Side-chain changes in a nanobody against a Streptomyces abyssalis peptidase inhibitor

The target is a peptidase inhibitor from Streptomyces abyssalis. The site is a patch of strands and loops, rich in aromatic residues, with a short helix alongside.

Target: MPASAQAAPVSQSPAVKAQQAQPSADAAAKGYKRCPKGYFCLFTGKNGKGAMARFKRGAHDLGDFGMDNSATSVWNRTSKYVKVYRKTNYRGYMGYFSPGAGGTMKKADNKISSLKVAR

Starting nanobody: QVQLQESGGGSVQAGGSLKLSCAASGRDSSGLNMGWFRQAPGQDREFVATILWNGDTDYADSVKGRFTISRDNAKNTGYLQMNSLKPEDTAVYYCAAVRPSGPFLLDYIDYWGQGTQVTVSS

A model of the two together, with the target as the first chain:
Amino acid sequence: MPASAQAAPVSQSPAVKAQQAQPSADAAAKGYKRCPKGYFCLFTGKNGKGAMARFKRGAHDLGDFGMDNSATSVWNRTSKYVKVYRKTNYRGYMGYFSPGAGGTMKKADNKISSLKVAR
Amino acid sequence: QVQLQESGGGSVQAGGSLKLSCAASGRDSSGLNMGWFRQAPGQDREFVATILWNGDTDYADSVKGRFTISRDNAKNTGYLQMNSLKPEDTAVYYCAAVRPSGPFLLDYIDYWGQGTQVTVSS
Repeated sequence: MPASAQAAPVSQSPAVKAQQAQPSADAAAKGYKRCPKGYFCLFTGKNGKGAMARFKRGAHDLGDFGMDNSATSVWNRTSKYVKVYRKTNYRGYMGYFSPGAGGTMKKADNKISSLKVAR
Repeated sequence: QVQLQESGGGSVQAGGSLKLSCAASGRDSSGLNMGWFRQAPGQDREFVATILWNGDTDYADSVKGRFTISRDNAKNTGYLQMNSLKPEDTAVYYCAAVRPSGPFLLDYIDYWGQGTQVTVSS
């Protein structure tokens, strides 16, 4: 009975206030588990790797969080739909992430510039 | 598995109207969130409109007020009414669908139709 389960990551940087990017030390953190429940998270690497930023309400300009055209994977740990946009200030609507959805992007890779968590 | 069949494309003069249909069939074809993307020659496929299984809708900025997405859940069919068409709307229109837990984004579309051509002449 092969079981190759990797232990869930246990360490996380101190919680950052809503809509602030995680410190660069998060690049060493493990995977998607760094995303706190109730947040939408963006990651600069595939599969939840790299630097992370977390959002509770949204961001009109991801450059303010060090994520300008840098997001490669996402995880929506909110109970809400999250709308994503190719340009700042909620322009260039690209689509949405349903509650619980996420993964690595290819066509949208490094294309998201603003986002809203639906109310 | 799920198959999407578009219909209703064609040619029309600017200012005209067309109505696209997308029939979903196959196992697990009910309850999908549906929508449309389009692709003009030399451009990336772009979002047009989406309708969730509960009826909620969203639109690309360029089509708001002119296009209306709707659905008939009993027929597993989505519709895109396109009014006040402009030459810039000329593209292949693709029906797209995702399961309710799936993102509605180009990278994550679970099912695609084969596309239907819409041509708007000046």

Numbering runs sequentially along each chain and follows no antibody scheme. Nothing here is measured: every structure and outcome is a computed prediction.

1. With L105A and L106E, the predicted interaction suffers badly. In the starting CDR3, L105 lies against target V84, M94, G95 and F97, and L106 against target K107. Alanine probably gives up much of that hydrophobic contact, but the variant has no reliable pose, and either change could be responsible. Both are dropped.

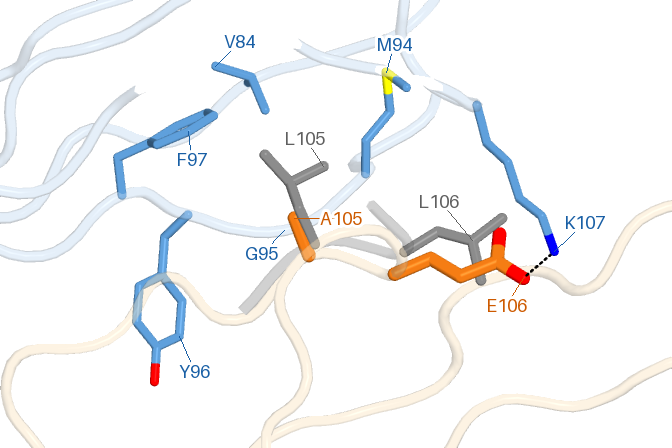
L105A and L106E near target V84, M94, F97 and K107, with old side chains gray, new ones orange and target residues blue. These views use one predicted model apiece and draw its polar contacts as dashes; the discussion ignores those that don't recur across predictions.

2. After P100L and P103L, the complex is predicted to form far less readily. In CDR3, the P100 backbone hydrogen-bonds to target S98, while P103 rests on target F97 and A101. The variant cannot be placed with confidence. Added bulk or lost loop stiffness could explain that, and both prolines stay.

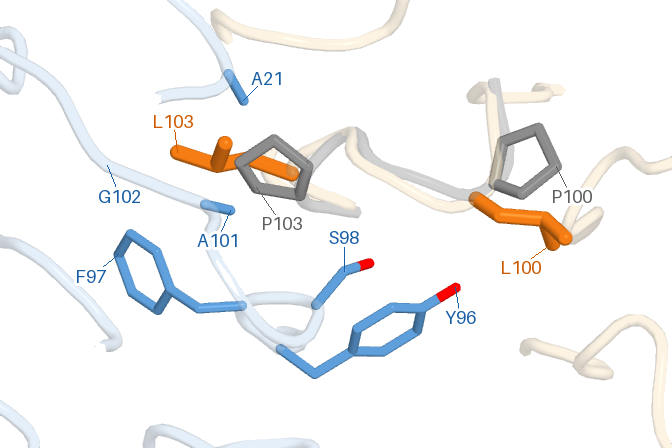
P100L and P103L with target Y96, F97, S98 and A101.

3. In silico, the affinity of L52V is on par with the current lead. Valine at this CDR2 position touches target Y81 and Y96 just as leucine does, so the extra carbon seems dispensable. The change is not kept.

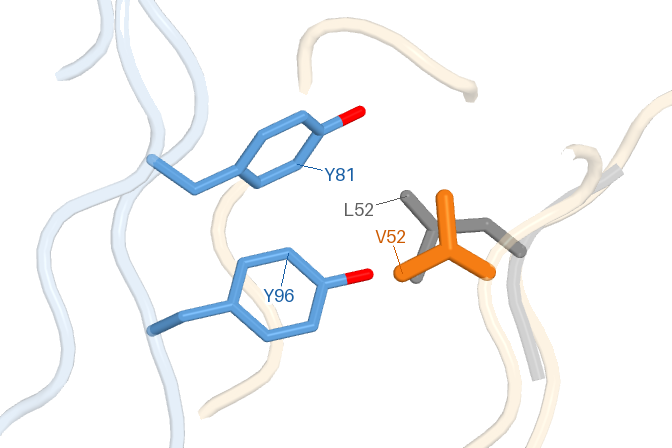
L52V beside target Y81 and Y96.

4. With D58S, modelled binding is about as strong as in the current lead. CDR2 trades its salt bridge to target K83 for a hydrogen bond and still touches target Y93, which may be adequate compensation. The backbone bond to target S98 also moves from binder P100 to S101. D58 stays.

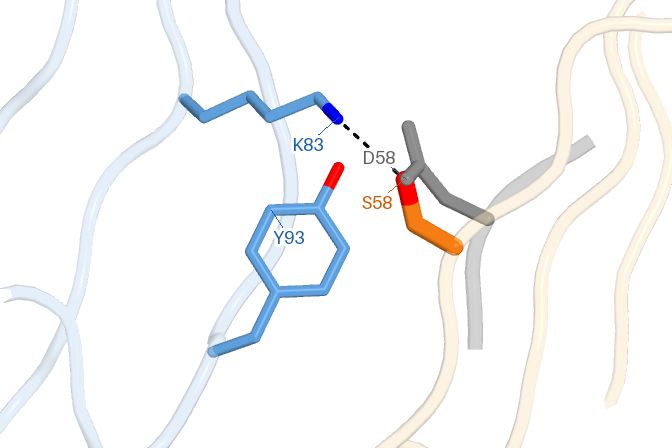
D58S beside target K83 and Y93.

5. For P103A, predicted binding moves upward. Alanine keeps the contact with target F97 and loses the one with target A101. Meanwhile, binder G102 gains a backbone-to-backbone hydrogen bond with target S98, and binder L105 reaches target Y96. Removing the ring plausibly lets CDR3 settle along the target strand. This becomes the current lead.

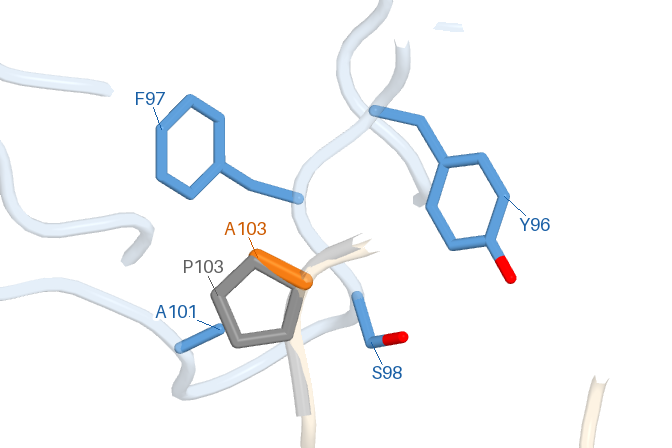
P103A with target Y96, F97, S98 and A101.

6. With T50I and L52W, the computed interaction suffers heavily. Both CDR2 residues ordinarily lean on target Y96, and L52 also on target Y81. Two larger side chains may crowd those rings, though there is no dependable pose to check. Neither change is kept.

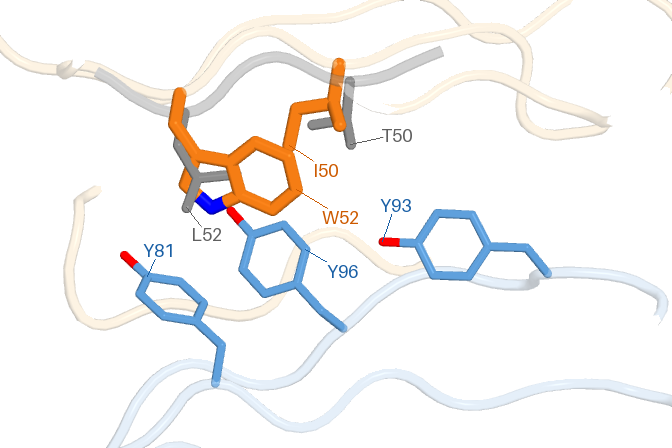
T50I and L52W among target Y81, Y93 and Y96.

7. Upon L52A and D56T, the complex is expected to form about as readily. Alanine retains target Y81 but loses target Y96, as do binder N33 and L105. Position 56, also in CDR2, makes no steady contact either way. The contacts do not explain why these losses cost so little. The current lead stands.

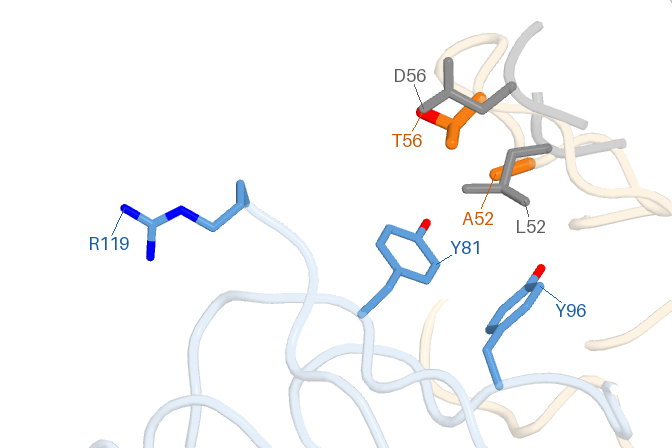
L52A and D56T with target Y81, Y96 and R119.

8. With N33H and L106P, computed affinity improves over the current lead. In CDR1, asparagine's hydrogen bond to target Y96 gives way to a histidine that lies against that ring and bonds to target Y81. Proline in CDR3 only grazes target K107. Binder T50 gains a hydrogen bond to target Y96, and framework F47 reaches target M94. Histidine's polar ring seems suited to the two tyrosines, but the credit cannot be divided. Both changes carry forward.

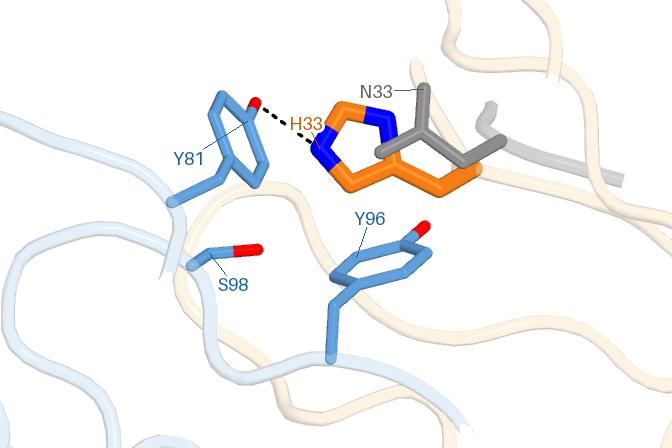
N33H with target Y81, Y96 and S98.

9. With H33Y and Y108E, predicted binding is weaker. Binder Y33 touches target Y96 and S98 but lacks the bond to target Y81. In CDR3, glutamate leaves target F97 and G103 and bonds to the backbone of target K106 and K107. The pose shifts, and binder L105 and D107 lose some packing. Either the missing histidine bond or the lost cover over target F97 could matter. Both changes are dropped.

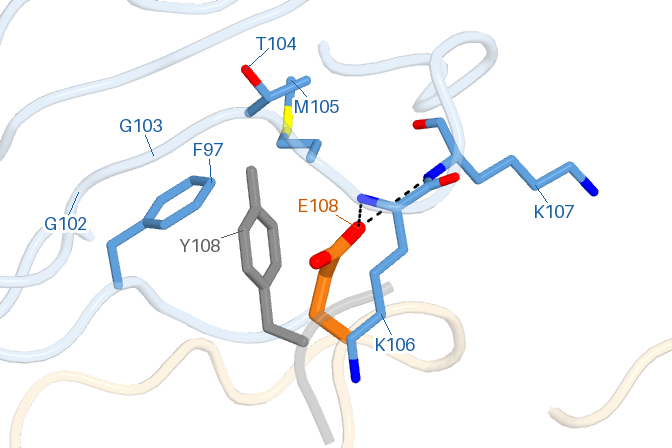
Y108E with target F97, G103, M105, K106 and K107.

10. For D58T, predicted binding moves downward. Threonine still touches target Y93 but loses the hydrogen bond to it and the salt bridge to target K83, and binder F47 loses target M94. Serine, tolerated earlier, keeps a bond to that lysine, so a polar link may matter more than the charge. D58 stays.

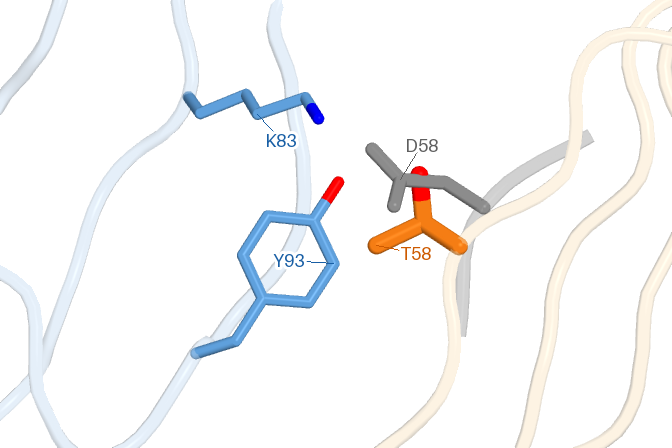
D58T beside target K83 and Y93.

11. With L105V and Y108L, the modelled interaction benefits. Valine keeps target G95 and F97, gives up target V84, M94 and Y96, and reaches target D109. Leucine covers target F97, G103 and M105 as tyrosine does, without the hydrogen bond, suggesting that nonpolar contact suffices. Binder D107 shifts from target K107 toward target D109, despite the like charges. This becomes the current lead.

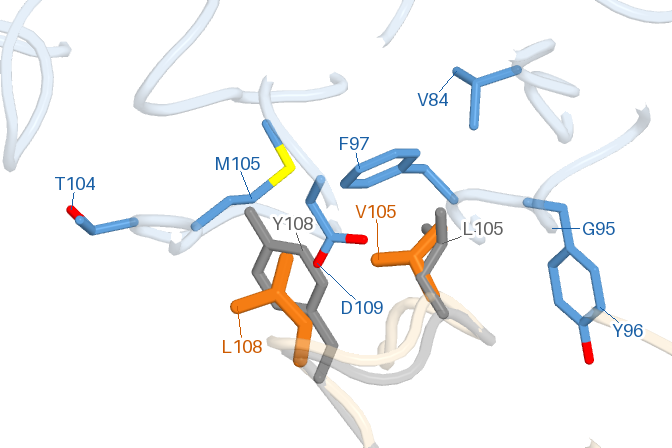
L105V and Y108L with target V84, G95, F97, M105 and D109.

12. Upon the reversal V105L, the complex is predicted to form about as readily. Leucine regains target V84 and M94 and lets go of target D109. Either aliphatic residue apparently serves, which points to Y108L as the likely source of the previous gain. V105 stays.

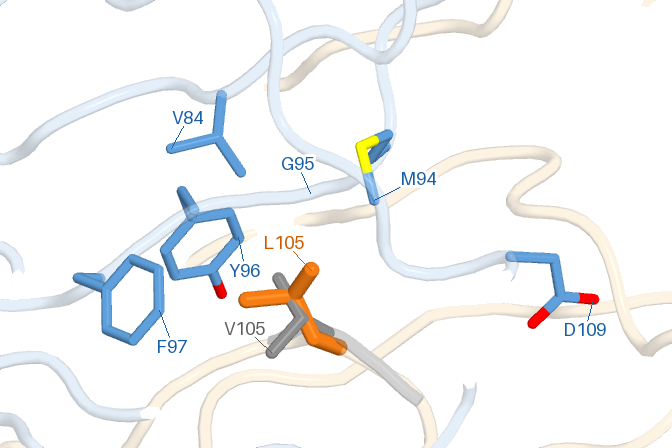
V105L with target V84, M94, G95, F97 and D109.

13. With G102L and F104I, computed affinity declines sharply. In the current lead, binder G102 and F104 pair backbone to backbone with target S98 and Y96 respectively, and F104 also rests against that tyrosine. No trustworthy pose emerges. Losing glycine's flexibility or the aromatic ring could disrupt the pairing, and neither change is kept.

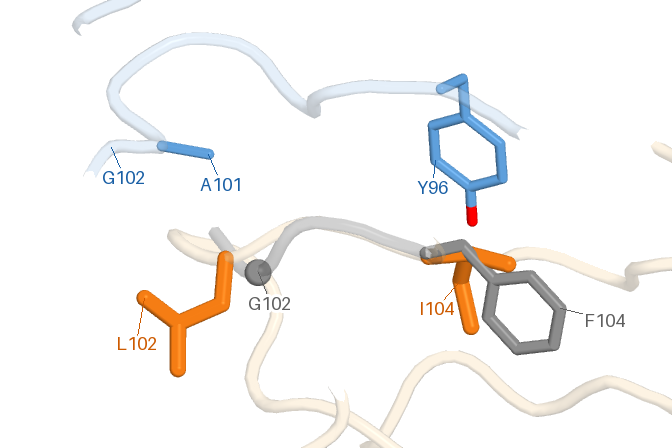
Binder changes G102L and F104I with target Y96, A101 and G102.

14. With A103L, predicted binding is far weaker. Alanine sits against target F97, between the two backbone-paired binder residues, where leucine probably cannot fit. The variant has no reliable pose, echoing trial 2, which also puts leucine here. A103 stays.

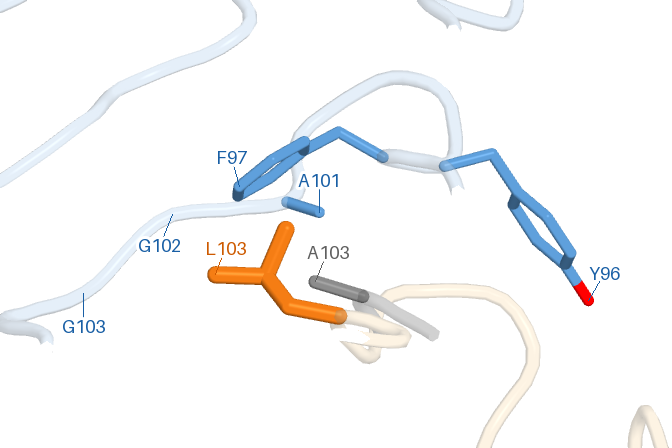
A103L laid onto the earlier design's pose, with target Y96, F97 and A101.

15. For T50V, predicted binding moves steeply downward. Valine is nearly the same shape and still touches target Y96, but cannot hydrogen-bond to it. Binder V105 and D107 also lose target D109, with D107 returning toward target K107 and A108. The hydroxyl therefore looks important, which fits trial 6 too. T50 stays.

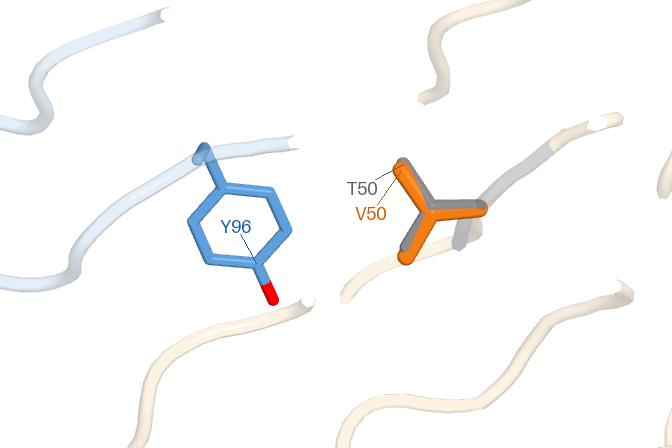
T50V beside target Y96.

The best design comes from trial 11 and carries N33H, P103A, L105V, L106P and Y108L. It has a confidently modelled interface and is predicted to bind far better than the start.

Final nanobody: QVQLQESGGGSVQAGGSLKLSCAASGRDSSGLHMGWFRQAPGQDREFVATILWNGDTDYADSVKGRFTISRDNAKNTGYLQMNSLKPEDTAVYYCAAVRPSGAFVPDLIDYWGQGTQVTVSS

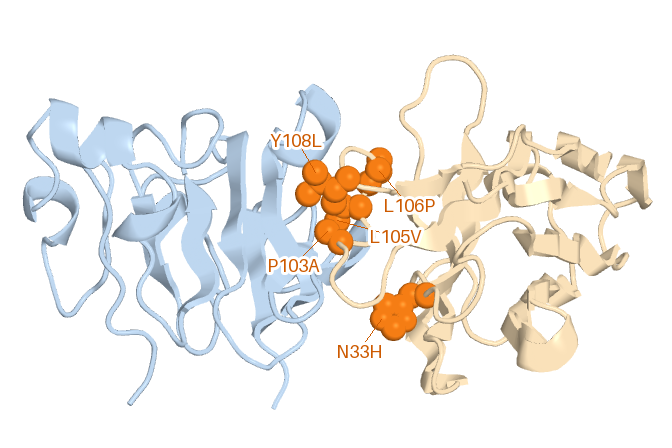
The final complex, with the target pale blue, the binder pale orange and side chains that differ from the start as orange spheres.

The predictions favor a CDR3 whose backbone pairs with target Y96 and S98. Keep binder G102 and F104, though they are only tested together, with a small alanine between them. Around target F97, they favor valine or leucine at binder 105 and leucine at 108.

Facing the target's tyrosines and K83, they favor hydrogen-bonding side chains on the binder: threonine at 50, aspartate or serine at 58, and probably histidine at 33, whose gain comes alongside P106. Binder position 52 tolerates smaller residues.

Avoid leucine at binder 103, valine at 50 and threonine at 58. The paired changes also suggest caution with extra bulk at 50 and 52, alanine at 105, and glutamate at 106 or 108.